Q: The target is a bacterial transcriptional regulator, with this sequence: MKTLTVKEEEIMGYFWEKGPLFVKQLLEFYDEPRPHFNTLSTIVRGLEEKGFLHHEVFGNTYQYYAVVSRDDFKKKTLKGVISKYFNNSYLGAVSSLVKEEDISVEELKQLIREVENANK

The starting binder is this nanobody: EVQLLESGGGEVQPGGSLRLSCAASGFTLSGQMMSWYRQAPGKQREWVSVIASKGITSYAESVKGRFTISRDNAKNTLYLQMSSLRAEDTAVYYCAKGAVIGGEPDYYWGQGTLVTVKP

The predicted pose of the binder on its target:
Amino acid sequence: MKTLTVKEEEIMGYFWEKGPLFVKQLLEFYDEPRPHFNTLSTIVRGLEEKGFLHHEVFGNTYQYYAVVSRDDFKKKTLKGVISKYFNNSYLGAVSSLVKEEDISVEELKQLIREVENANK
Amino acid sequence: EVQLLESGGGEVQPGGSLRLSCAASGFTLSGQMMSWYRQAPGKQREWVSVIASKGITSYAESVKGRFTISRDNAKNTLYLQMSSLRAEDTAVYYCAKGAVIGGEPDYYWGQGTLVTVKP
């Protein structure tokens, strides 16, 4: 899965929440100062080239929609971070969070109990 | 001439299932991108699902894994199979067809069908 810039992730967020959009409609979700239409249109076309969006033709314009879900994107991003910075050690990443007290030992025990129950 | 008529709504207990139908007339549903939206009381209409002209489907995060959009081109009908229903799914559900109307992007909407998930 290709990486996204911060702006590209923001735009994908609109598609994930609002569904199919024309670029003109996408522009309306931005606070002032709004990006220029051509700037958004270029980014949206780039997202399609990266395989995150597809379009349907309506007259002389396109309506875009997401074909990669937010969950799929989140999973691949997390896996990428663990691969790059933790040498594919998923337990190493979890250990780091526990060590920094971002996850408590009790929360971890609860997760283990939930997983064991789901396996029954 | 384009008309969309939703049906199949009703009352259901949490965890229950319903199948919504949208009968299309005035156009052939085959090869058209079709969508479901919903509107809860006091809230804005929100997107639920889309099926693209070539059959790719996509879902709002809140319904993914619980709802399935499909169509039967022979019956000219769009479906939304809803399962594991929750109180927050209570809404009027609309099917929609994208279009350019008066030179502007817009939608044809059905009249809606009410889904009530009892608390």
């Amino acid at each position: 899965m290709k990486t996204l810039t911060v702006k590209e992730e923001e735009i994908m967020g609109y598609f994930w929440e609002k569904g199919p959009l024309f670029v003109k409609q996408l522009l309306e979700f931005y606070d002032e100062p709004r990006p220029h239409f051509n700037t958004l249109s270029t980014i949206v076309r780039g997202l399609e080239e990266k395989g995150f969006l597809h379009h349907e033709v309506f007259g002389n314009t396109y309506q875009y929609y997401a074909v990669v879900s937010r969950d799929d994107f989140k999973k691949k991003t997390l896996k990428g971070v663990i691969s790059k910075y933790f040498n594919n050690s998923y337990l190493g990443a979890v250990s780091s969070l526990v060590k920094e007290e971002d996850i408590s030992v009790e929360e971890l025990k609860q997760l283990i109990r939930e997983v064991e129950n789901a396996n029954k | 001439e384009v008309q969309l008529l939703e049906s199949g709504g009703g009352e259901v207990q949490p965890g229950g299932s319903l199948r919504l139908s949208c009968a299309a007339s005035g156009f052939t549903l085959s090869g058209q991108m079709m969508s479901w939206y919903r509107q809860a009381p006091g809230k804005q209409r929100e997107w639920v699902s889309v099926i693209a002209s070539k059959g790719i489907t996509s879902y709002a995060e809140s319904v993914k894994g619980r709802f399935t959009i499909s169509r039967d081109n022979a019956k000219n009908t769009l479906y939304l199979q809803m399962s594991s229903l929750r109180a927050e799914d209570t809404a009027v559900y609309y099917c929609a067809k994208g279009a350019v109307i008066g030179g502007e992007p817009d939608y044809y909407w059905g009249q809606g069908t009410l889904v009530t998930v009892k608390p």

A: All structures and binding effects here, however plausible, are computed predictions rather than measurements.

Q: The first step is Ser53Ala/Gly98Lys, numbering sequentially along the nanobody. True or false: it alters binding very little.

A: False; predicted binding deteriorates sharply. In the binder's CDR2, Ser53 hydrogen-bonds to target Glu56 through both backbone and side chain, while Gly98 in CDR3 grazes target Phe58. The variant has no reliable pose. Losing the hydroxyl or placing a long, charged side chain beside an aromatic ring could be responsible. The start remains the parent sequence, the best so far on which each step builds.

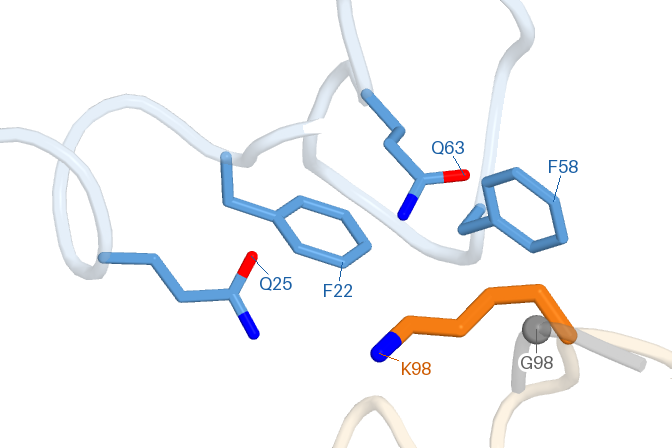
Gly98Lys, with the old residue in gray, the new in orange, and target Phe22, Gln25, Phe58 and Gln63 in blue. In every panel, a dashed line is a polar contact in that particular model; the discussion ignores those that don't recur across predictions.

Q: Does Ser35Gly/Tyr107Pro weaken binding?

A: No, predicted binding looks unaffected. Ser35 in CDR1 only brushes target Pro20, and Tyr107 in CDR3 hydrogen-bonds to target Gln63; neither replacement keeps a steady contact. Binder Met33 also leaves Gln63, while binder Val100 gains packing against target Phe22. The tyrosine's bond seems dispensable, but the parent sequence stays.

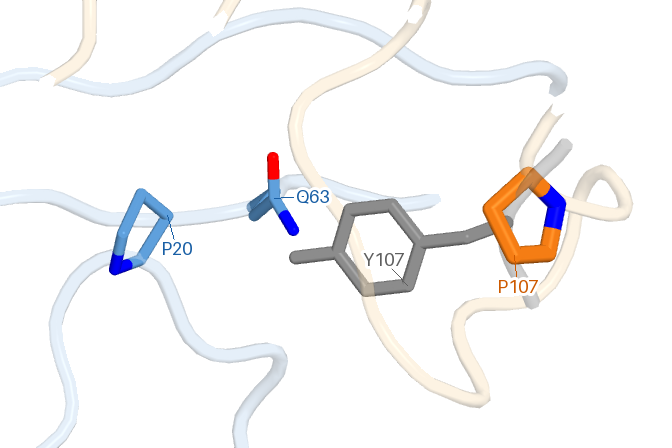
Tyr107Pro beside target Pro20 and Gln63.

Q: Is the Ser35Trp/Ser58Gly variant a stronger binder?

A: No, it is predicted to be much weaker. Ser58 in CDR2 hydrogen-bonds to the backbone of target Ala66, and glycine has no hydroxyl to offer. Tryptophan at 35 may also crowd target Pro20, though without a dependable pose both explanations are inferences.

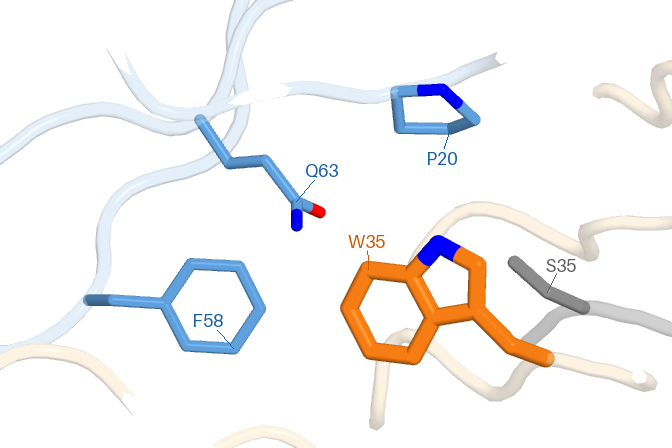
Ser35Trp with target Pro20, Phe58 and Gln63.

Q: Can Val50Tyr/Tyr107Phe be regarded as beneficial for engaging the target?

A: No, it is inconsequential in the predictions. Val50 in CDR2 rests against target Pro20; tyrosine keeps that contact, reaches target Tyr65 and hydrogen-bonds to the Ala66 backbone. However, phenylalanine at 107 loses the bond to target Gln63, and binder Met33 comes away from target Phe58 and Gln63. Gains and losses may cancel, and neither change is kept.

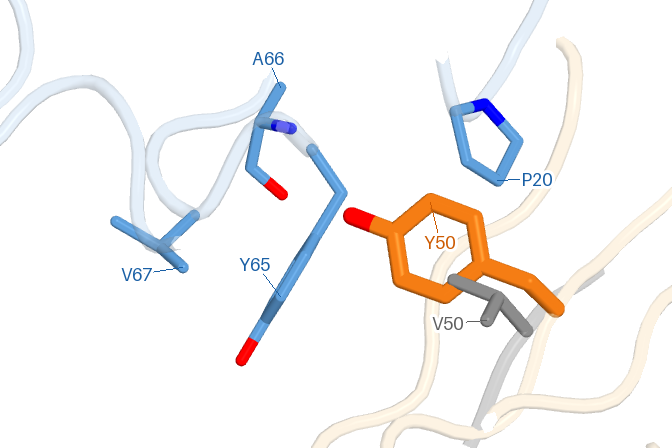
Val50Tyr with target Pro20, Tyr65, Ala66 and Val67.

Q: True or false: compared with the parent sequence, Met33Asn/Tyr107His makes little difference.

A: False; computed binding falls steeply. Met33 in CDR1 lies against target Glu56, Phe58, Gln63 and Tyr65, a partly aromatic patch that may suit a short, polar asparagine poorly. Histidine might also lose binder Tyr107's bond to Gln63. No convincing pose emerges to test either idea.

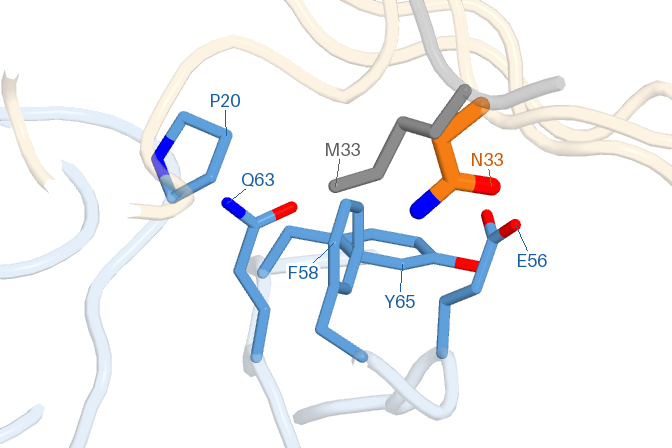
Met33Asn among target Glu56, Phe58, Gln63 and Tyr65.

Q: Does Ser35Thr/Tyr107Arg weaken binding?

A: Yes, it is predicted to. Threonine adds a methyl group near target Pro20, and arginine puts a flexible, charged chain where tyrosine bonds to target Gln63. The variant cannot be placed with confidence, so its contacts offer no explanation.

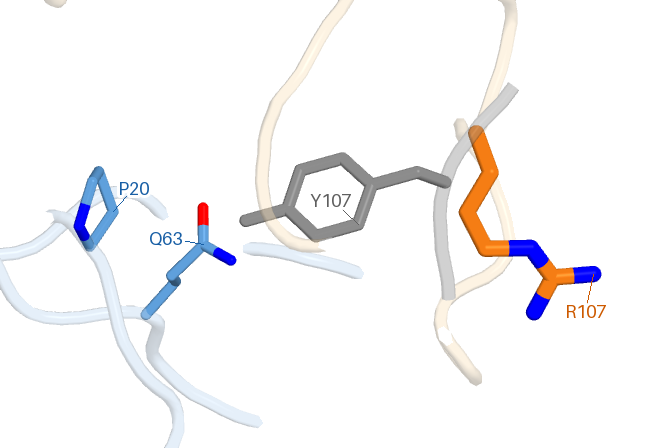
Tyr107Arg near target Pro20 and Gln63.

Q: Is the Met33Pro/Ala52Gly variant a stronger binder?

A: Yes, it is modelled as stronger, and it becomes the parent sequence. Proline keeps methionine's packing against target Glu56 and Phe58 but gives up Gln63 and Tyr65. In CDR2, removing the Ala52 methyl leaves only a light touch on Tyr65 and Glu56. Elsewhere, binder Val50 now meets target Tyr65, binder Ile56 meets target His54, and framework Lys64 forms a salt bridge with target Asp72. The smaller residues may let the binder settle more snugly, though neither can be credited alone.

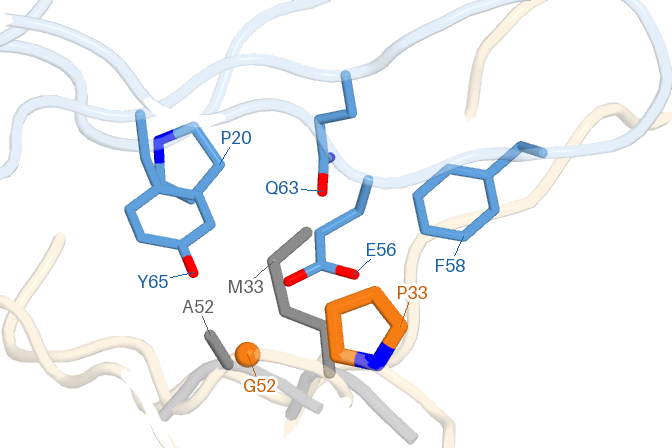
Met33Pro/Ala52Gly with target Glu56, Phe58, Gln63 and Tyr65.

Q: Can Ser53Tyr/Ser58Asp be regarded as beneficial?

A: No, it is predicted to be highly detrimental. In the parent, Ser53 bonds to target Glu56, while Ser58 lies against target Tyr65 and bonds to the Ala66 backbone. Tyrosine may be too large for the first site, and charged aspartate cannot donate a hydrogen bond as serine can. The new contacts are uncertain.

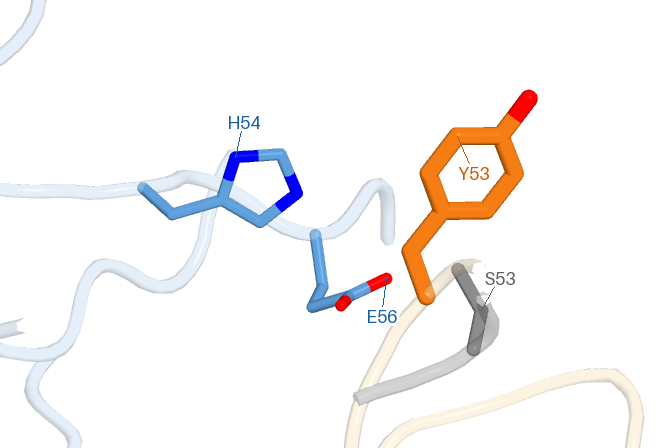
Ser53Tyr laid onto the parent's pose, with target His54 and Glu56.

Q: True or false: Val50Tyr/Ser53His leaves binding much as it is.

A: False; modelled binding deteriorates. Tyr50 keeps valine's contacts with target Pro20 and Tyr65 and adds a bond to the Ala66 backbone, but the binder sits differently. His53 abandons target Glu56, bonding instead to the backbones of target Trp16 and Arg70 and leaning on Trp16 and Ser69. This suggests that serine's bonds help set the orientation.

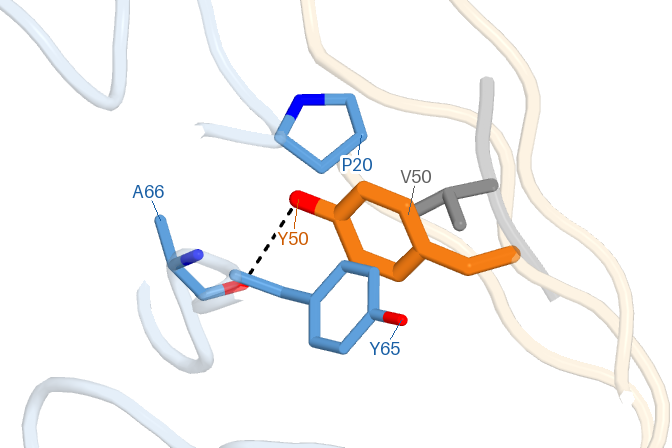
Val50Tyr beside target Pro20, Tyr65 and Ala66.

Q: Does Pro33Asn/Val50Trp weaken binding?

A: Yes, the predicted loss is large. Binder Pro33 covers target Glu56 and Phe58, and binder Val50 covers target Pro20 and Tyr65. Making one polar and the other bulky could disturb both patches, although the resulting pose is too uncertain to tell.

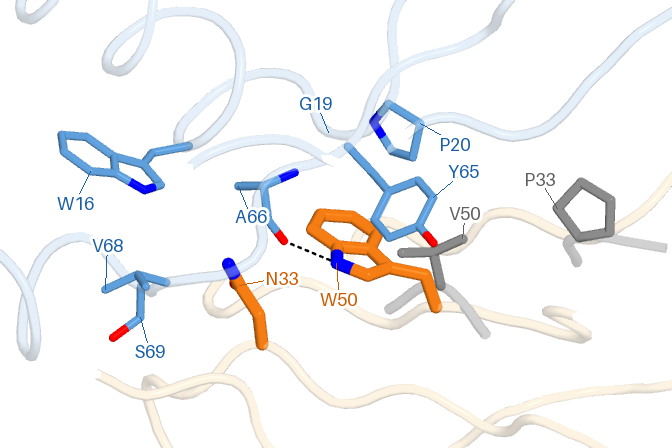
Pro33Asn/Val50Trp with target Trp16, Pro20, Tyr65 and Ala66.

Q: Does Val50Ile/Ser58Asp make a stronger binder?

A: No, a far weaker one is expected. Isoleucine adds just one carbon against target Pro20 and Tyr65, whereas aspartate brings a negative charge to the target's Ala66 backbone. Chemistry makes aspartate the likelier cause, but the changes are not separated and there is no trustworthy pose.

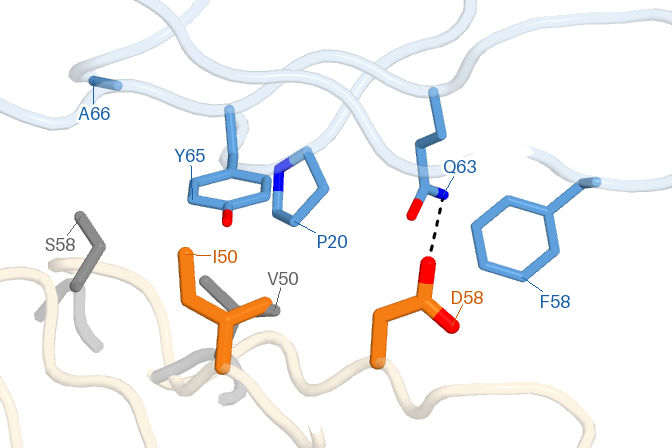
Val50Ile/Ser58Asp with target Pro20, Tyr65 and Ala66.

Q: Can Val50Trp/Pro105Leu be counted as helpful?

A: No, it is computed to be detrimental. Tryptophan keeps valine's partners, reaches target Glu56 and hydrogen-bonds to target Gln63. In CDR3, leucine rests on target Phe22 as proline does. Yet binder Ile56 leaves target His54, and binder Ser58 and Lys64 lose their bonds to target Ala66 and Ser69, respectively. Added bulk seems to win local contacts at the expense of others.

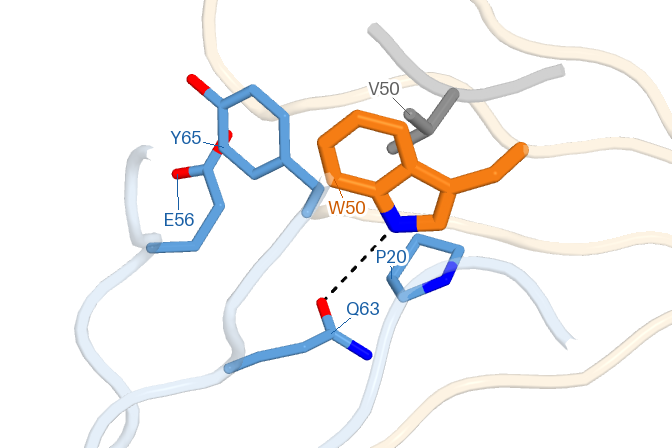
Val50Trp among target Pro20, Glu56, Gln63 and Tyr65.

Q: True or false: Pro33Trp/Val50Met has little effect on binding.

A: False; predicted binding is much poorer. Tryptophan retains target Glu56 and Phe58 and adds Gln63, while methionine retains target Pro20 and Tyr65. Binder Pro105 gains contact with Phe58, and framework Trp47 loses target Lys18. These modest shifts do not explain so large a drop.

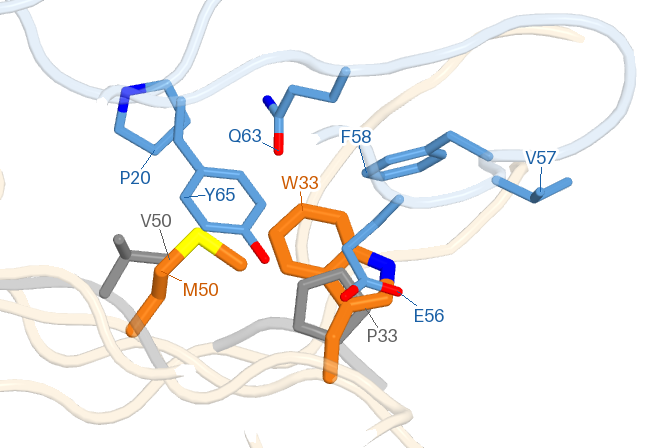
Pro33Trp/Val50Met with target Pro20, Glu56, Phe58, Gln63 and Tyr65.

Q: Does Ser58Lys/Glu104Ala weaken binding?

A: Yes, severely, according to the prediction. Glu104 in CDR3 forms a salt bridge with target Lys24, which alanine cannot make, and lysine replaces the small serine bonded to the target's Ala66 backbone. Disturbing both polar contacts together may be why no clear pose appears.

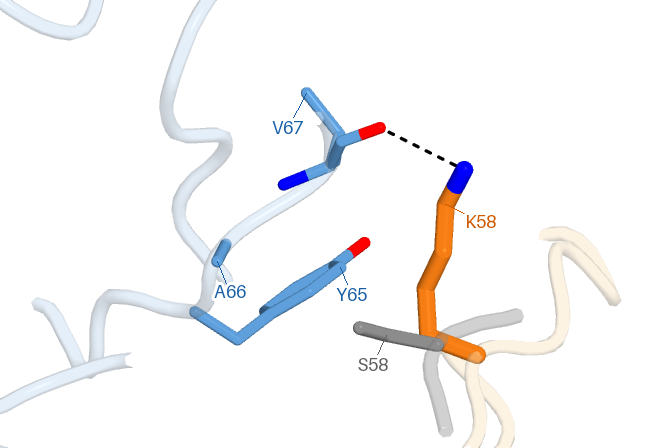
Ser58Lys near target Tyr65, Ala66 and Val67.

Q: Is the Ser58Met/Gly98Trp variant a stronger binder?

A: No, it is expected to bind about as well. Methionine trades serine's hydrogen bond for packing along target Ala66, Val67, Val68 and Ser69. Where glycine hardly reaches target Phe58, tryptophan spreads over Phe22, Gln25, Phe58 and Gln63, and binder Tyr107 loses its Gln63 bond. New packing may offset the lost bonds, so serine at 58 is not indispensable. The parent sequence stays.

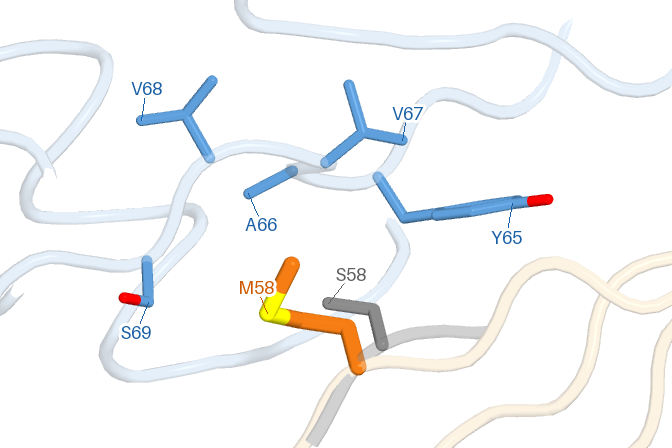
Ser58Met alongside target Tyr65 through Ser69.

Q: Can Gly52Ala/Gly98Ala be regarded as beneficial?

A: Yes, it is predicted to be beneficial, and both changes enter the parent sequence. Alanine at 52 restores the starting contact with target Tyr65, and alanine at 98 turns a glancing touch on target Phe58 into packing. Binder Val50 loses Tyr65, and binder Ile56 loses target His54. Each methyl plausibly fills a small space against an aromatic ring, and replacing glycines may also steady the backbone, but their separate contributions are unknown.

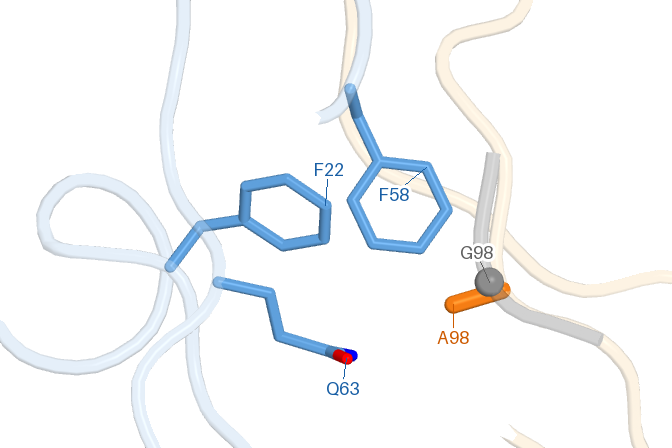
Gly98Ala with target Phe22, Phe58 and Gln63.

Q: True or false: compared with this parent sequence, Ile56Glu/Asp106Tyr alters binding very little.

A: False; predicted binding improves, and both changes are carried forward. In CDR2, Ile56 only skims target His54, Tyr65 and Val67. The binder's new Glu56 hydrogen-bonds to His54 and Tyr65 and packs against Tyr65 and Val67, suggesting that a carboxylate suits those polar ring groups. Position 106 in CDR3 has no steady target contact before or after. Nearby, binder Gly103 gains a backbone bond to target Lys24 as binder Pro105 leaves that residue, and binder Tyr107 switches from target Gln63 to Gln25. An indirect contribution from Tyr106 is therefore possible.

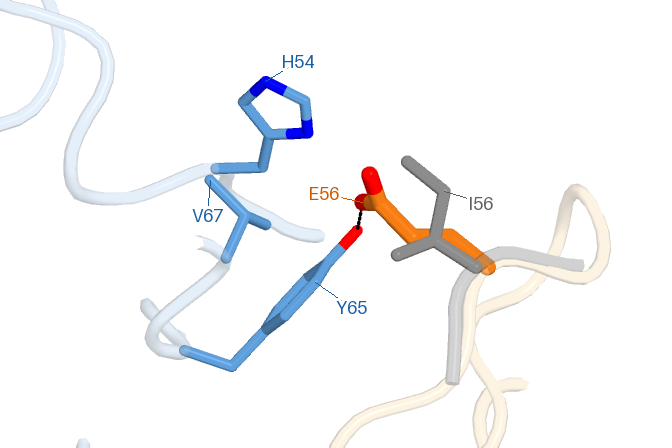
Ile56Glu with target His54, Tyr65 and Val67.

Q: Does Ser35Lys/Ala98Met weaken binding?

A: Yes, in the model it does. Lysine makes fuller contact with target Pro20 than serine and bonds to target Gln63, methionine reaches target Phe22 as well as Phe58, and binder Glu56 gains packing against target His54. But CDR3 residues Val100, Gly103 and Pro105 lose their respective contacts with target Phe22, Lys24 and Gln25. The longer side chains may displace that loop.

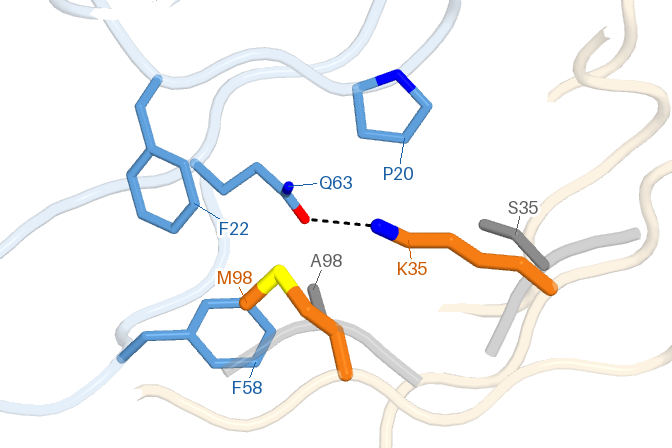
Ser35Lys/Ala98Met with target Pro20, Phe22, Phe58 and Gln63.

Q: Is the Ala52Tyr/Ser58Asp variant a stronger binder?

A: No, it is predicted to be far weaker. Tyrosine may not fit where alanine's methyl meets target Tyr65, and aspartate again replaces the hydroxyl bonded to the target's Ala66 backbone. With no reliable pose, either could be responsible.

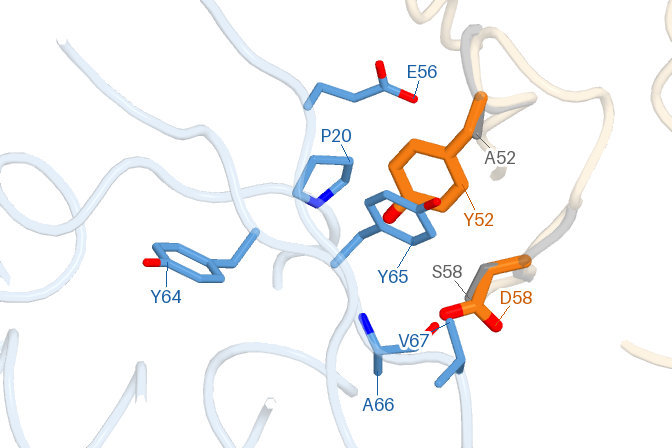
Ala52Tyr/Ser58Asp laid onto the parent's pose, with target Glu56, Tyr65, Ala66 and Val67.

Q: Which design ranks best overall?

A: The one carrying Met33Pro/Ile56Glu/Gly98Ala/Asp106Tyr, with position 52 back at alanine. Its predicted binding is far better than the start's, and its interface is modelled with confidence. Its sequence is: EVQLLESGGGEVQPGGSLRLSCAASGFTLSGQPMSWYRQAPGKQREWVSVIASKGETSYAESVKGRFTISRDNAKNTLYLQMSSLRAEDTAVYYCAKAAVIGGEPYYYWGQGTLVTVKP

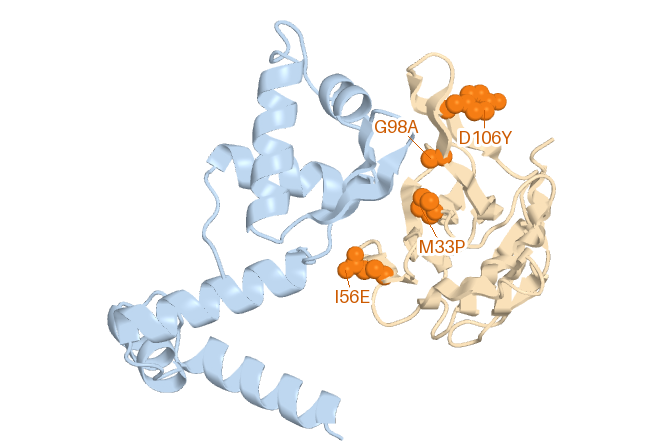
The whole final complex, with the target pale blue, the binder pale orange and side chains that differ from the start as orange spheres.

Q: What does this target want from a binder?

A: The predictions favor compact, nonpolar side chains against the target's strands and neighboring loop: binder Pro33 and Ala98 on target Phe58, Ala52 on Tyr65, and Val50 on Pro20. Around them, framework Trp47 covers target Lys18 through Pro20, and binder Val100 and Pro105 meet target Phe22.

They also favor well-matched polar partners. Small hydroxyls at binder 53 and 58 bond to target Glu56 and the Ala66 backbone, respectively, and glutamate at binder 56 engages target His54 and Tyr65. Binder Lys64 pairs with target Asp72, and binder Glu104 with target Lys24. Binder Tyr107 appears more replaceable, at least by proline or phenylalanine.

On the binder, the predictions disfavor variants with asparagine or tryptophan at 33, larger residues at 35, tryptophan at 50, tyrosine at 52, replacements for Ser53, or glycine or a charge at 58. Every change comes paired with another, so these preferences are inferences. Bulk is sometimes tolerated, as with Tyr50 or Met58 alongside Trp98, but extra contacts alone do not ensure better predicted binding.